# Reading a minibinder interface on LptC

The binder covers a surface made of β-strands and adjoining loops on LptC, the periplasmic protein of the LPS export ABC transporter, here from Cytophagales. Aromatic side chains lie on this surface among charged and polar ones. All structures and binding outcomes below come from computation, not measurement.

Target sequence, possibly a single domain: MREAEHVEMFYSEAQVVKVKMLADLVYEFQNGDREFPKGIYLEFFDETGNLSSTLRANHAYYFKNEDQWRARGKVEVINLAKNEQLNTEELFWRPTKEEIHTESFVTIRMQNEVIYGEGLEAKQDMSSYTIKKPQGEFTIEENETPR

Starting 74-residue minibinder: MKIEAEIDEENKILNVYVTKESDELDDDEESELGKEMNEYIKIAKEKKLILRLFEFVDGENPSASLRVKLLLVV

This is the structural model for those sequences.
């Protein structure tokens, strides 16, 4: 196991930075897996080099053989153009597909609306998403008030 | 933020009530809601209950109608 502190990592294609990652602590294991016990902060850039979205979590793990990331704890994904925010407690990210997904409870907060659900599949920048079990609003017409 | 729950055994419903201090949650409250809801979803699946989520802001006068913010059939 190797340890590094205050890591800044970049992923680029054709000399254009697509992803920037910050982590205060990383462990790298012999099988190539990585653990981020103090969390991660990701910046995703569009093709013109503008910041399109961010991802933050209190903990992360990279599974080398699956090329898949797992974010846990206060997971937050923000689409900057729409000013929309996803919150959940566990999120998986596949960089090669540029997709995120979860089976956990999700909250998506918009300007004047909140959407709840269980499970989500989305693009990593939240430009599009599908909630697997979305909320529905139902009006109960009887005079029953929760306490 | 306050989160309360009750099981209506006769109707097989798990009711979850969230009372907020304002229209928005801070980061810690958002995480608490997520963790609690994950647990209630697990309970609902284990006991085969329909989960209903209700949301209120403290000090608001609830209307004559209730709105279910989440309905999960497991």
């Amino acid at each position: 196991m190797r340890e590094a502190e205050h890591v800044e990592m970049f992923y680029s294609e054709a000399q254009v930075v697509k992803v920037k990652m910050l982590a205060d602590l990383v462990y790298e294991f012999q099988n190539g897996d990585r653990e981020f016990p103090k969390g991660i902060y990701l910046e995703f850039f569009d093709e013109t080099g503008n910041l399109s979205s961010t991802l933050r979590a209190n903990h992360a793990y990279y599974f080398k053989n699956e090329d898949q990331w797992r974010a846990r704890g206060k997971v937050e994904v923000i689409n900057l153009a729409k000013n929309e925010q996803l919150n959940t407690e566990e999120l998986f990210w596949r960089p090669t597909k540029e997709e995120i997904h979860t089976e956990s409870f999700v909250t998506i907060r918009m300007q004047n609306e909140v959407i709840y659900g269980e499970g989500l599949e989305a693009k990593q920048d939240m430009s599009s998403y599908t909630i697997k079990k979305p909320q529905g609003e139902f009006t109960i017409e009887e005079n029953e008030t929760p306490r | 933020m306050k989160i309360e729950a009750e099981i209506d055994e006769e109707n097989k419903i798990l009711n979850v009530y969230v009372t907020k201090e304002s229209d928005e949650l801070d980061d810690d409250e958002e995480s608490e809601l997520g963790k609690e809801m994950n647990e209630y979803i697990k309970i609902a699946k284990e006991k085969k209950l329909i989960l209903r989520l209700f949301e209120f802001v403290d000090g608001e006068n609830p209307s004559a109608s209730l709105r279910v913010k989440l309905l999960l059939v497991v």

The binder's first helix runs past the target's Lys74, Glu89, Thr107 and Phe105, while its third and fourth strands meet the target's Tyr116. Each design adds mutations to the baseline, the best binder so far, and is compared with it.

## 1. E30T+K69N

Predicted binding is stronger, and this becomes the baseline. On the helix, Thr30 keeps glutamate's packing against the target's Asn87 and Thr107, but trades a Thr107 hydrogen bond and an Arg109 salt bridge for a hydrogen bond to Arg109. On strand 4, Asn69 gives up lysine's contacts with the target's Tyr116 and Glu137. The pose shifts, bringing binder Leu33 onto Tyr116. Neither salt bridge seems essential, though the credit cannot be divided.

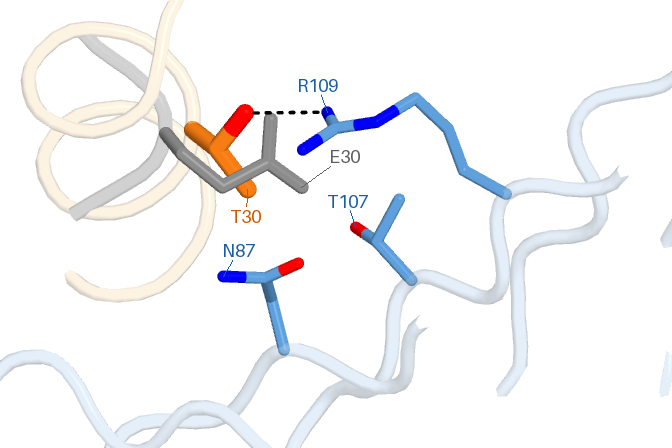
E30T beside the target's Asn87, Thr107 and Arg109, with the old side chain gray, the new one orange and target residues blue. Dashes in these pictures mark polar contacts in a single prediction; the description keeps to bonds found in a majority of the models.

## 2. L66V

The score is essentially unchanged, so the baseline stays. Leu66, on strand 4, has no consistent target contact, whereas valine packs against the target's Thr139 in a shifted pose. Valine generally suits strands, but an added contact need not bring a gain.

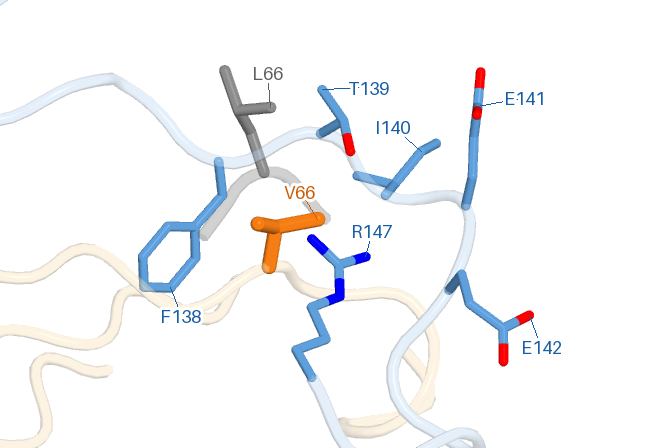
L66V near the target's Phe138, Thr139 and Ile140, with the old binder overlaid on the new pose.

## 3. T30E+F54M

This design underperforms in silico. Glu30 recovers its salt bridge to the target's Arg109, but the pose moves and binder Leu33 leaves the target's Phe105 and Tyr116. Neither residue at position 54, on strand 3, holds a target contact. Lost hydrophobic packing may outweigh the ion pair, with either mutation responsible.

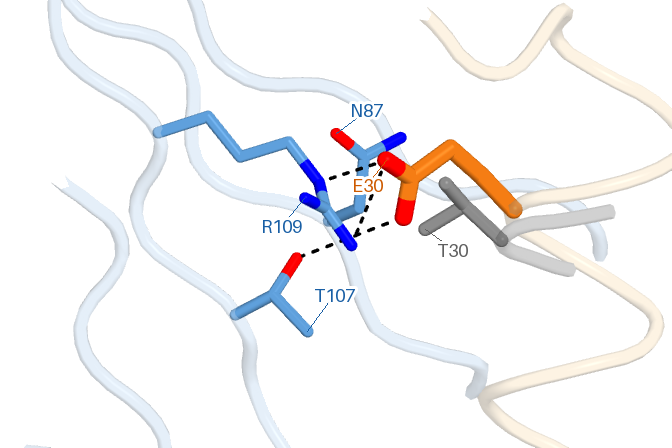
T30E with the target's Asn87, Thr107 and Arg109.

## 4. E55Y

The design is predicted to bind far worse. Glu55, on strand 3, packs against the target's Tyr116 and hydrogen-bonds to it, while tyrosine only grazes it. As the pose shifts, binder Thr30 and Leu33 also lose packing. Glutamate's reach and hydrogen bond appear to be worth its proximity to the target's similarly charged Glu137.

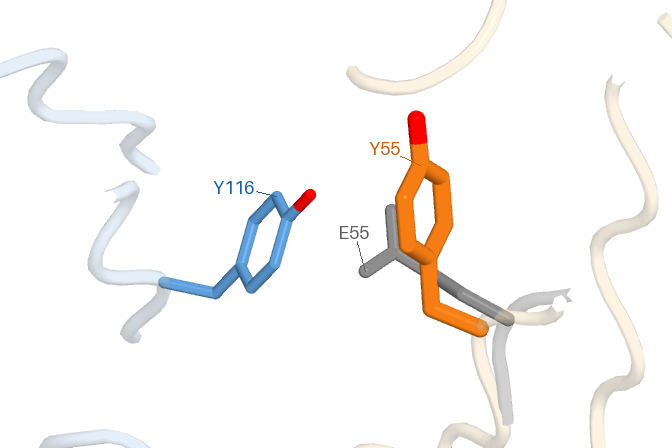
E55Y beside the target's Tyr116, with the old binder overlaid on the new pose.

## 5. L25R

This mutation is computed to be highly unfavorable. Leu25 sits in a loop and just brushes the target's Arg109; with arginine there, no reliable binding pose emerges. Charge repulsion is possible, as is losing a hydrophobic residue that organizes the loop, but there are no new contacts to check.

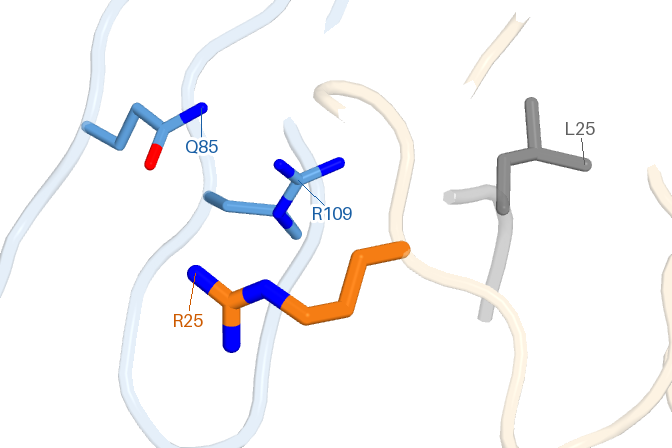
L25R near the target's Gln85 and Arg109, with the variant overlaid on the earlier pose.

## 6. I41V+N69A+L71E

Predicted binding is about level, and the baseline is retained. On the helix, the shorter Val41 loses isoleucine's packing on the target's Phe105 and Glu118. On strand 4, Glu71 largely gives up leucine's contact with the target's Gln135. In the shifted pose, binder Leu33 leaves Phe105, but Ala69 and Leu70 settle against the target's Tyr116. Gains and losses may cancel.

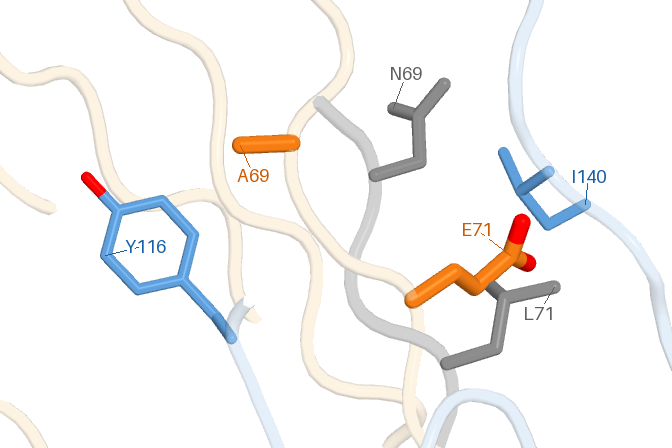
L71E and N69A with the target's Tyr116 and Ile140, the old binder overlaid on the new pose.

## 7. S31G+E55D+L70W

The combination is far inferior by the score. Gly31 loses serine's hydrogen bond to the target's Glu89 and most of its contact with Lys74; glycine also tends to destabilize helices. Asp55 still hydrogen-bonds to the target's Tyr116 but no longer packs against it. Trp70, on strand 4, keeps leucine's target partners Phe105, Gly117 and Gln135 and adds Tyr116. The losses at 31 and 55 could explain the result, leaving tryptophan's own effect unknown.

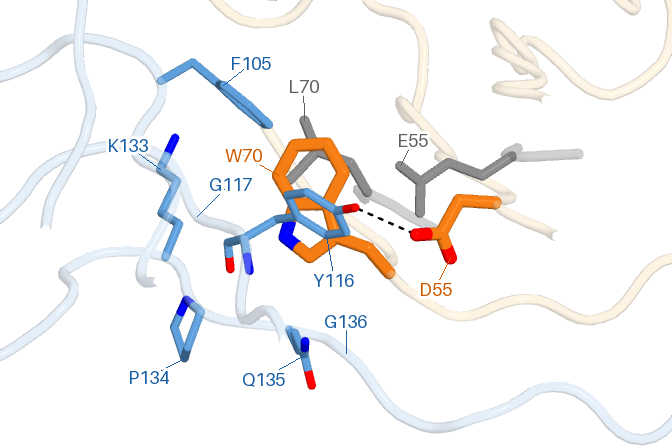
L70W and E55D around the target's Phe105, Tyr116, Gly117 and Gln135.

## 8. K48R+L66V+N69R

This design outperforms the baseline in silico and replaces it. Where Asn69 scarcely reaches the target, Arg69 packs against Tyr116 and Gln135 and hydrogen-bonds to Gln135 and the Val114 backbone. Its long chain and multiple donors suit this partly aromatic, partly polar spot. Val66 grazes the target's Ile140, and loop position 48 remains without steady contact.

In the shifted pose, binder Leu70 gains a backbone hydrogen bond to the target's Gly136, binder Val68 meets Ile140 and binder Phe54 meets Pro146, although binder Leu33 leaves Phe105. Arg69 is the likeliest contributor, but all three mutations carry forward together.

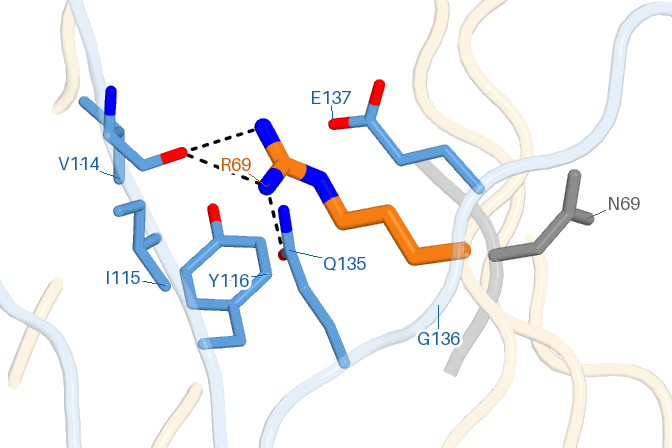
N69R near the target's Val114, Tyr116 and Gln135, with the old binder overlaid on the new pose.

## 9. L25E+M37W+V73Q

Predicted binding is much weaker, and no trustworthy pose is found. In the baseline, helix residue Met37 rests on the target's Phe105, while loop residues Leu25 and Val73 hardly touch the target. Tryptophan may crowd Phe105. Alternatively, since both charges at position 25 accompany a lost pose, that leucine may matter structurally.

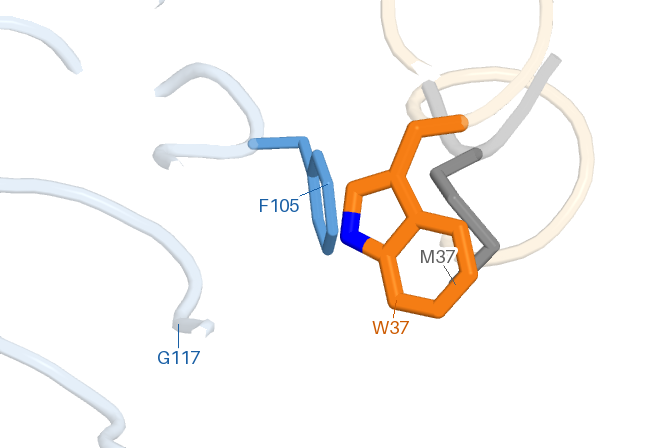
M37W by the target's Phe105 and Gly117, with the variant overlaid on the earlier pose.

## 10. L53P+L71M

The pair is computed to be unfavorable. Position 53, on strand 3, moves from the target's Tyr116 to Gln135, and Met71 loses leucine's packing on the target's Phe105 and Gly117. Binder Glu55 also leaves Tyr116, despite new helix contacts in the shifted pose. Proline lacks a backbone NH and may distort the strand that holds both 53 and 55.

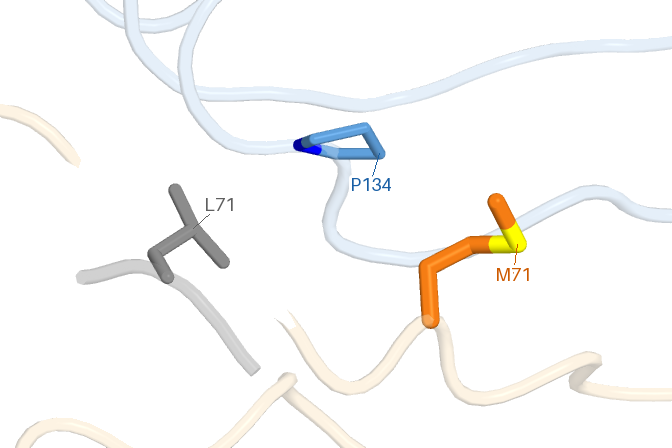
L71M near the target's Pro134, with the old binder overlaid on the new pose.

## 11. D27E+S31A

These helix mutations are predicted to bind worse than the baseline. Glu27 forms a salt bridge with the target's Lys74 while remaining near the negative Glu76. Ala31 still packs on Lys74 but cannot make serine's hydrogen bond to the target's Glu89. Binder Thr30 loses the target's Thr107, while binder Leu33 regains Phe105. As in design 7, removing the serine hydroxyl accompanies a decline, though never as the only change.

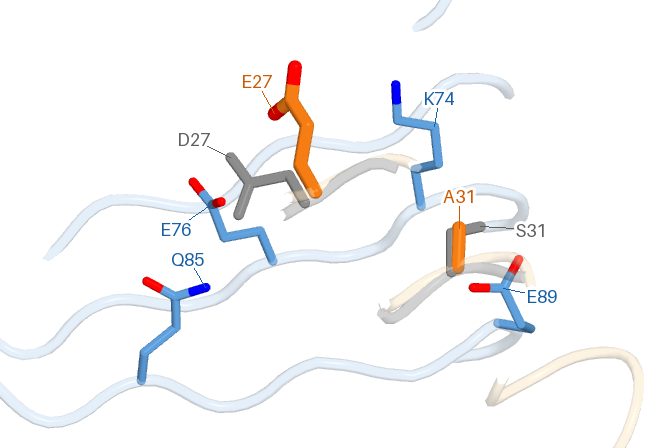
D27E and S31A with the target's Lys74, Glu76 and Glu89.

## 12. R69A

Alanine is inferior by the score. It packs on the target's Phe138 in a shifted pose, but arginine's contacts with Val114, Tyr116 and Gln135 all disappear. So does the backbone hydrogen bond between binder Leu70 and the target's Gly136. This single mutation shows that Arg69 contributes to the prediction, probably by helping to position strand 4.

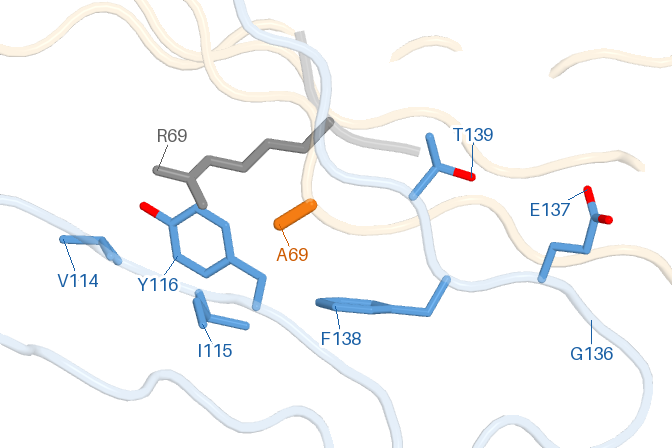
R69A near the target's Val114, Tyr116 and Phe138.

## 13. L70F

The design is predicted to bind better and becomes the baseline. Leu70 packs on the target's Phe138 and makes a backbone hydrogen bond to Gly136; Phe70 instead lies against Phe105, Tyr116 and Gly117. A flat ring plausibly suits two aromatic neighbors and the space left by glycine. The gain comes despite losing that hydrogen bond and binder Phe54's contact with the target's Pro146.

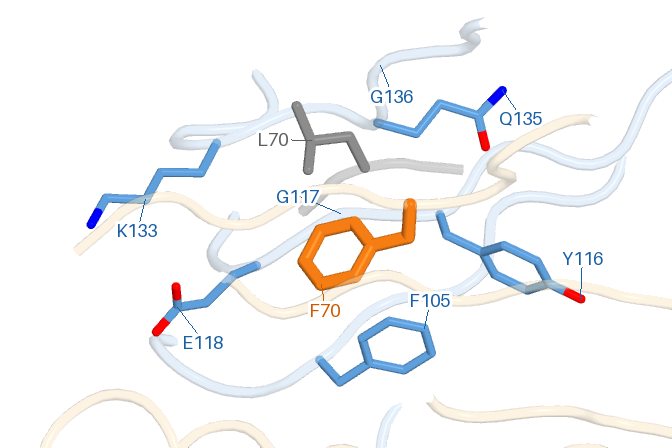
L70F against the target's Phe105, Tyr116 and Gly117.

## 14. D27H

Histidine underperforms by a wide margin in silico. Asp27 lies near the target's negative Glu76, whereas His27 avoids that pairing and packs on Lys74 in a shifted pose. These contacts do not explain the drop, a reminder that removing an apparent repulsion is no guarantee of improvement.

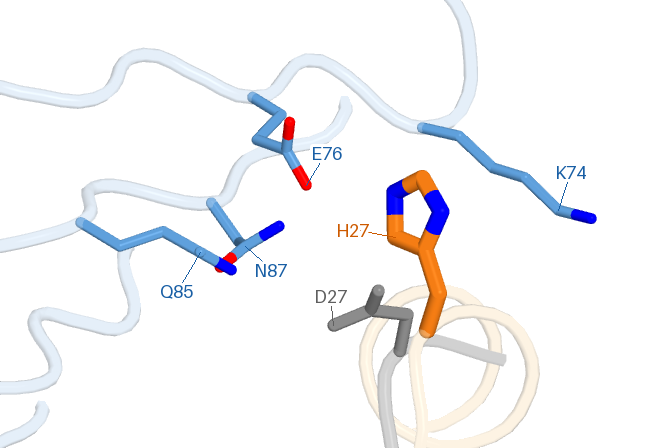
D27H near the target's Lys74 and Glu76.

## 15. E55Q+R69Y

Predicted binding is weaker. Gln55 preserves glutamate's packing and hydrogen bond with the target's Tyr116. Tyr69 packs against the target's Tyr116 and Gln135, but loses arginine's hydrogen bonds to Gln135 and the Val114 backbone. The contacts point to position 69 as the likelier cause.

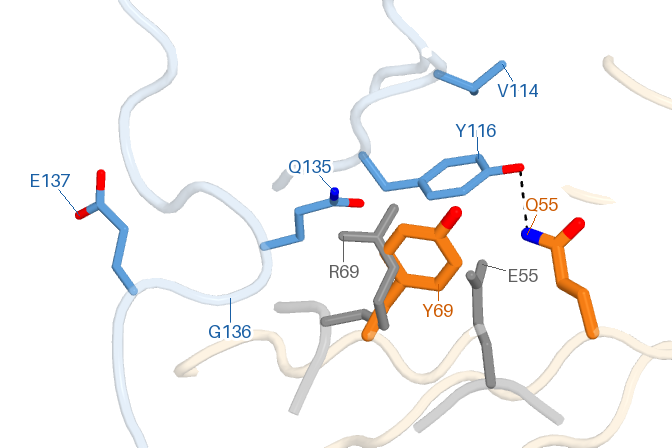
R69Y and E55Q with the target's Val114, Tyr116 and Gln135.

## 16. E55L+P62I

This pair is computed to be strongly unfavorable. Leu55 packs on the target's Tyr116 but cannot hydrogen-bond to it. Loop position 62 has no stable target contact either way, though proline may shape the loop. The pose shifts, binder Thr30 and Leu33 lose packing on Thr107 and Tyr116, and binder Arg69 loses its bond to the target's Val114. As in design 4, losing the hydrogen bond at 55 coincides with wider disruption.

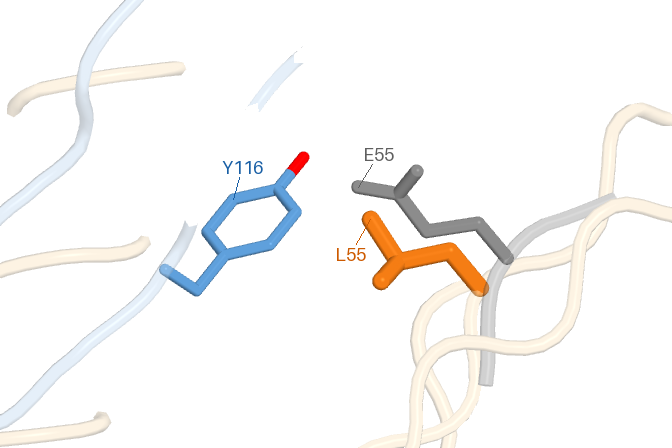
E55L beside the target's Tyr116.

## 17. R69Y

On its own, tyrosine is predicted to bind much worse. It keeps the packing on the target's Tyr116 but neither of arginine's hydrogen bonds, suggesting that packing alone is insufficient here. The drop exceeds that of design 15, so Gln55 may soften it, although E55Q is not tested separately.

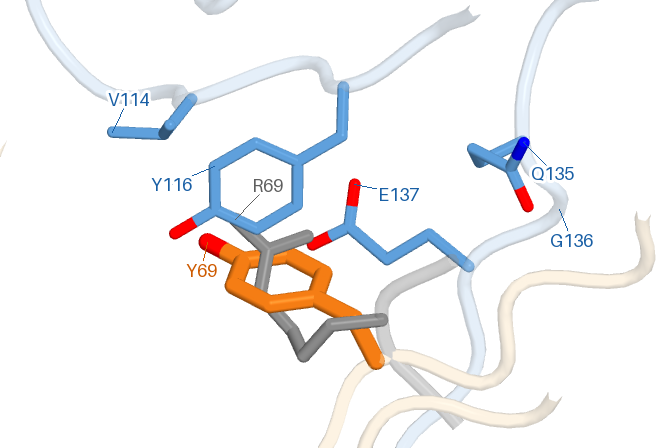
R69Y near the target's Val114, Tyr116 and Gln135.

## 18. F54Q

The variant is inferior by the score. Neither Phe54 nor Gln54 maintains a target contact, so the interface offers no explanation. Phenylalanine may support the binder's own fold, which would also fit the decline in design 3.

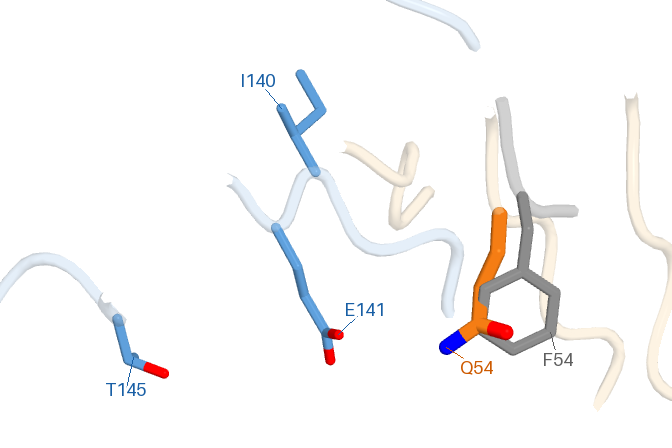
F54Q with the target's Ile140, Glu141 and Thr145.

## What this target wants

The best binder is design 13, which carries E30T+K48R+L66V+K69R+L70F relative to the start. It is predicted to bind far better than the starting binder, with a confidently modelled interface.

Final sequence: MKIEAEIDEENKILNVYVTKESDELDDDETSELGKEMNEYIKIAKEKRLILRLFEFVDGENPSASVRVRFLLVV

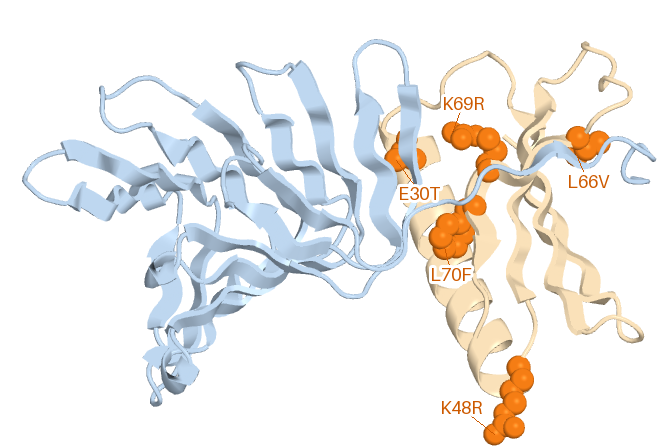
The whole final complex, with the target pale blue, the binder pale orange and side chains that differ from the start as orange spheres.

The predictions favor covering the target's Phe105 and Tyr116 with hydrophobic side chains: binder Leu33, Met37, Ile41, Leu53 and especially the aromatic Phe70. Beside that patch, they favor long polar residues that both pack and hydrogen-bond, namely binder Arg69 and Glu55, with glutamine a possible alternative at 55. Binder Val66 and Val68 pair their backbones with the target's Ile140 and Phe138, so strand-friendly residues appear suitable there.

Along the helix, the favored binder has small hydroxyl residues, with Thr30 facing the target's Arg109 and Ser31 facing Glu89, though neither is tested alone. It also keeps salt bridges from its Asp28, Lys45 and Arg67 to the target's Lys74, Glu118 and Glu137, respectively.

The predictions disfavor binder mutations to alanine or tyrosine at 69, tyrosine at 55, histidine at 27, arginine at 25 and glutamine at 54. Leucine at 55, proline at 53 and loss of the Ser31 hydroxyl are suspect from combined mutations only. Avoid giving up packing or hydrogen bonds merely to gain a salt bridge, and take care with residues such as Leu25 and Phe54, which matter in the predictions despite little target contact.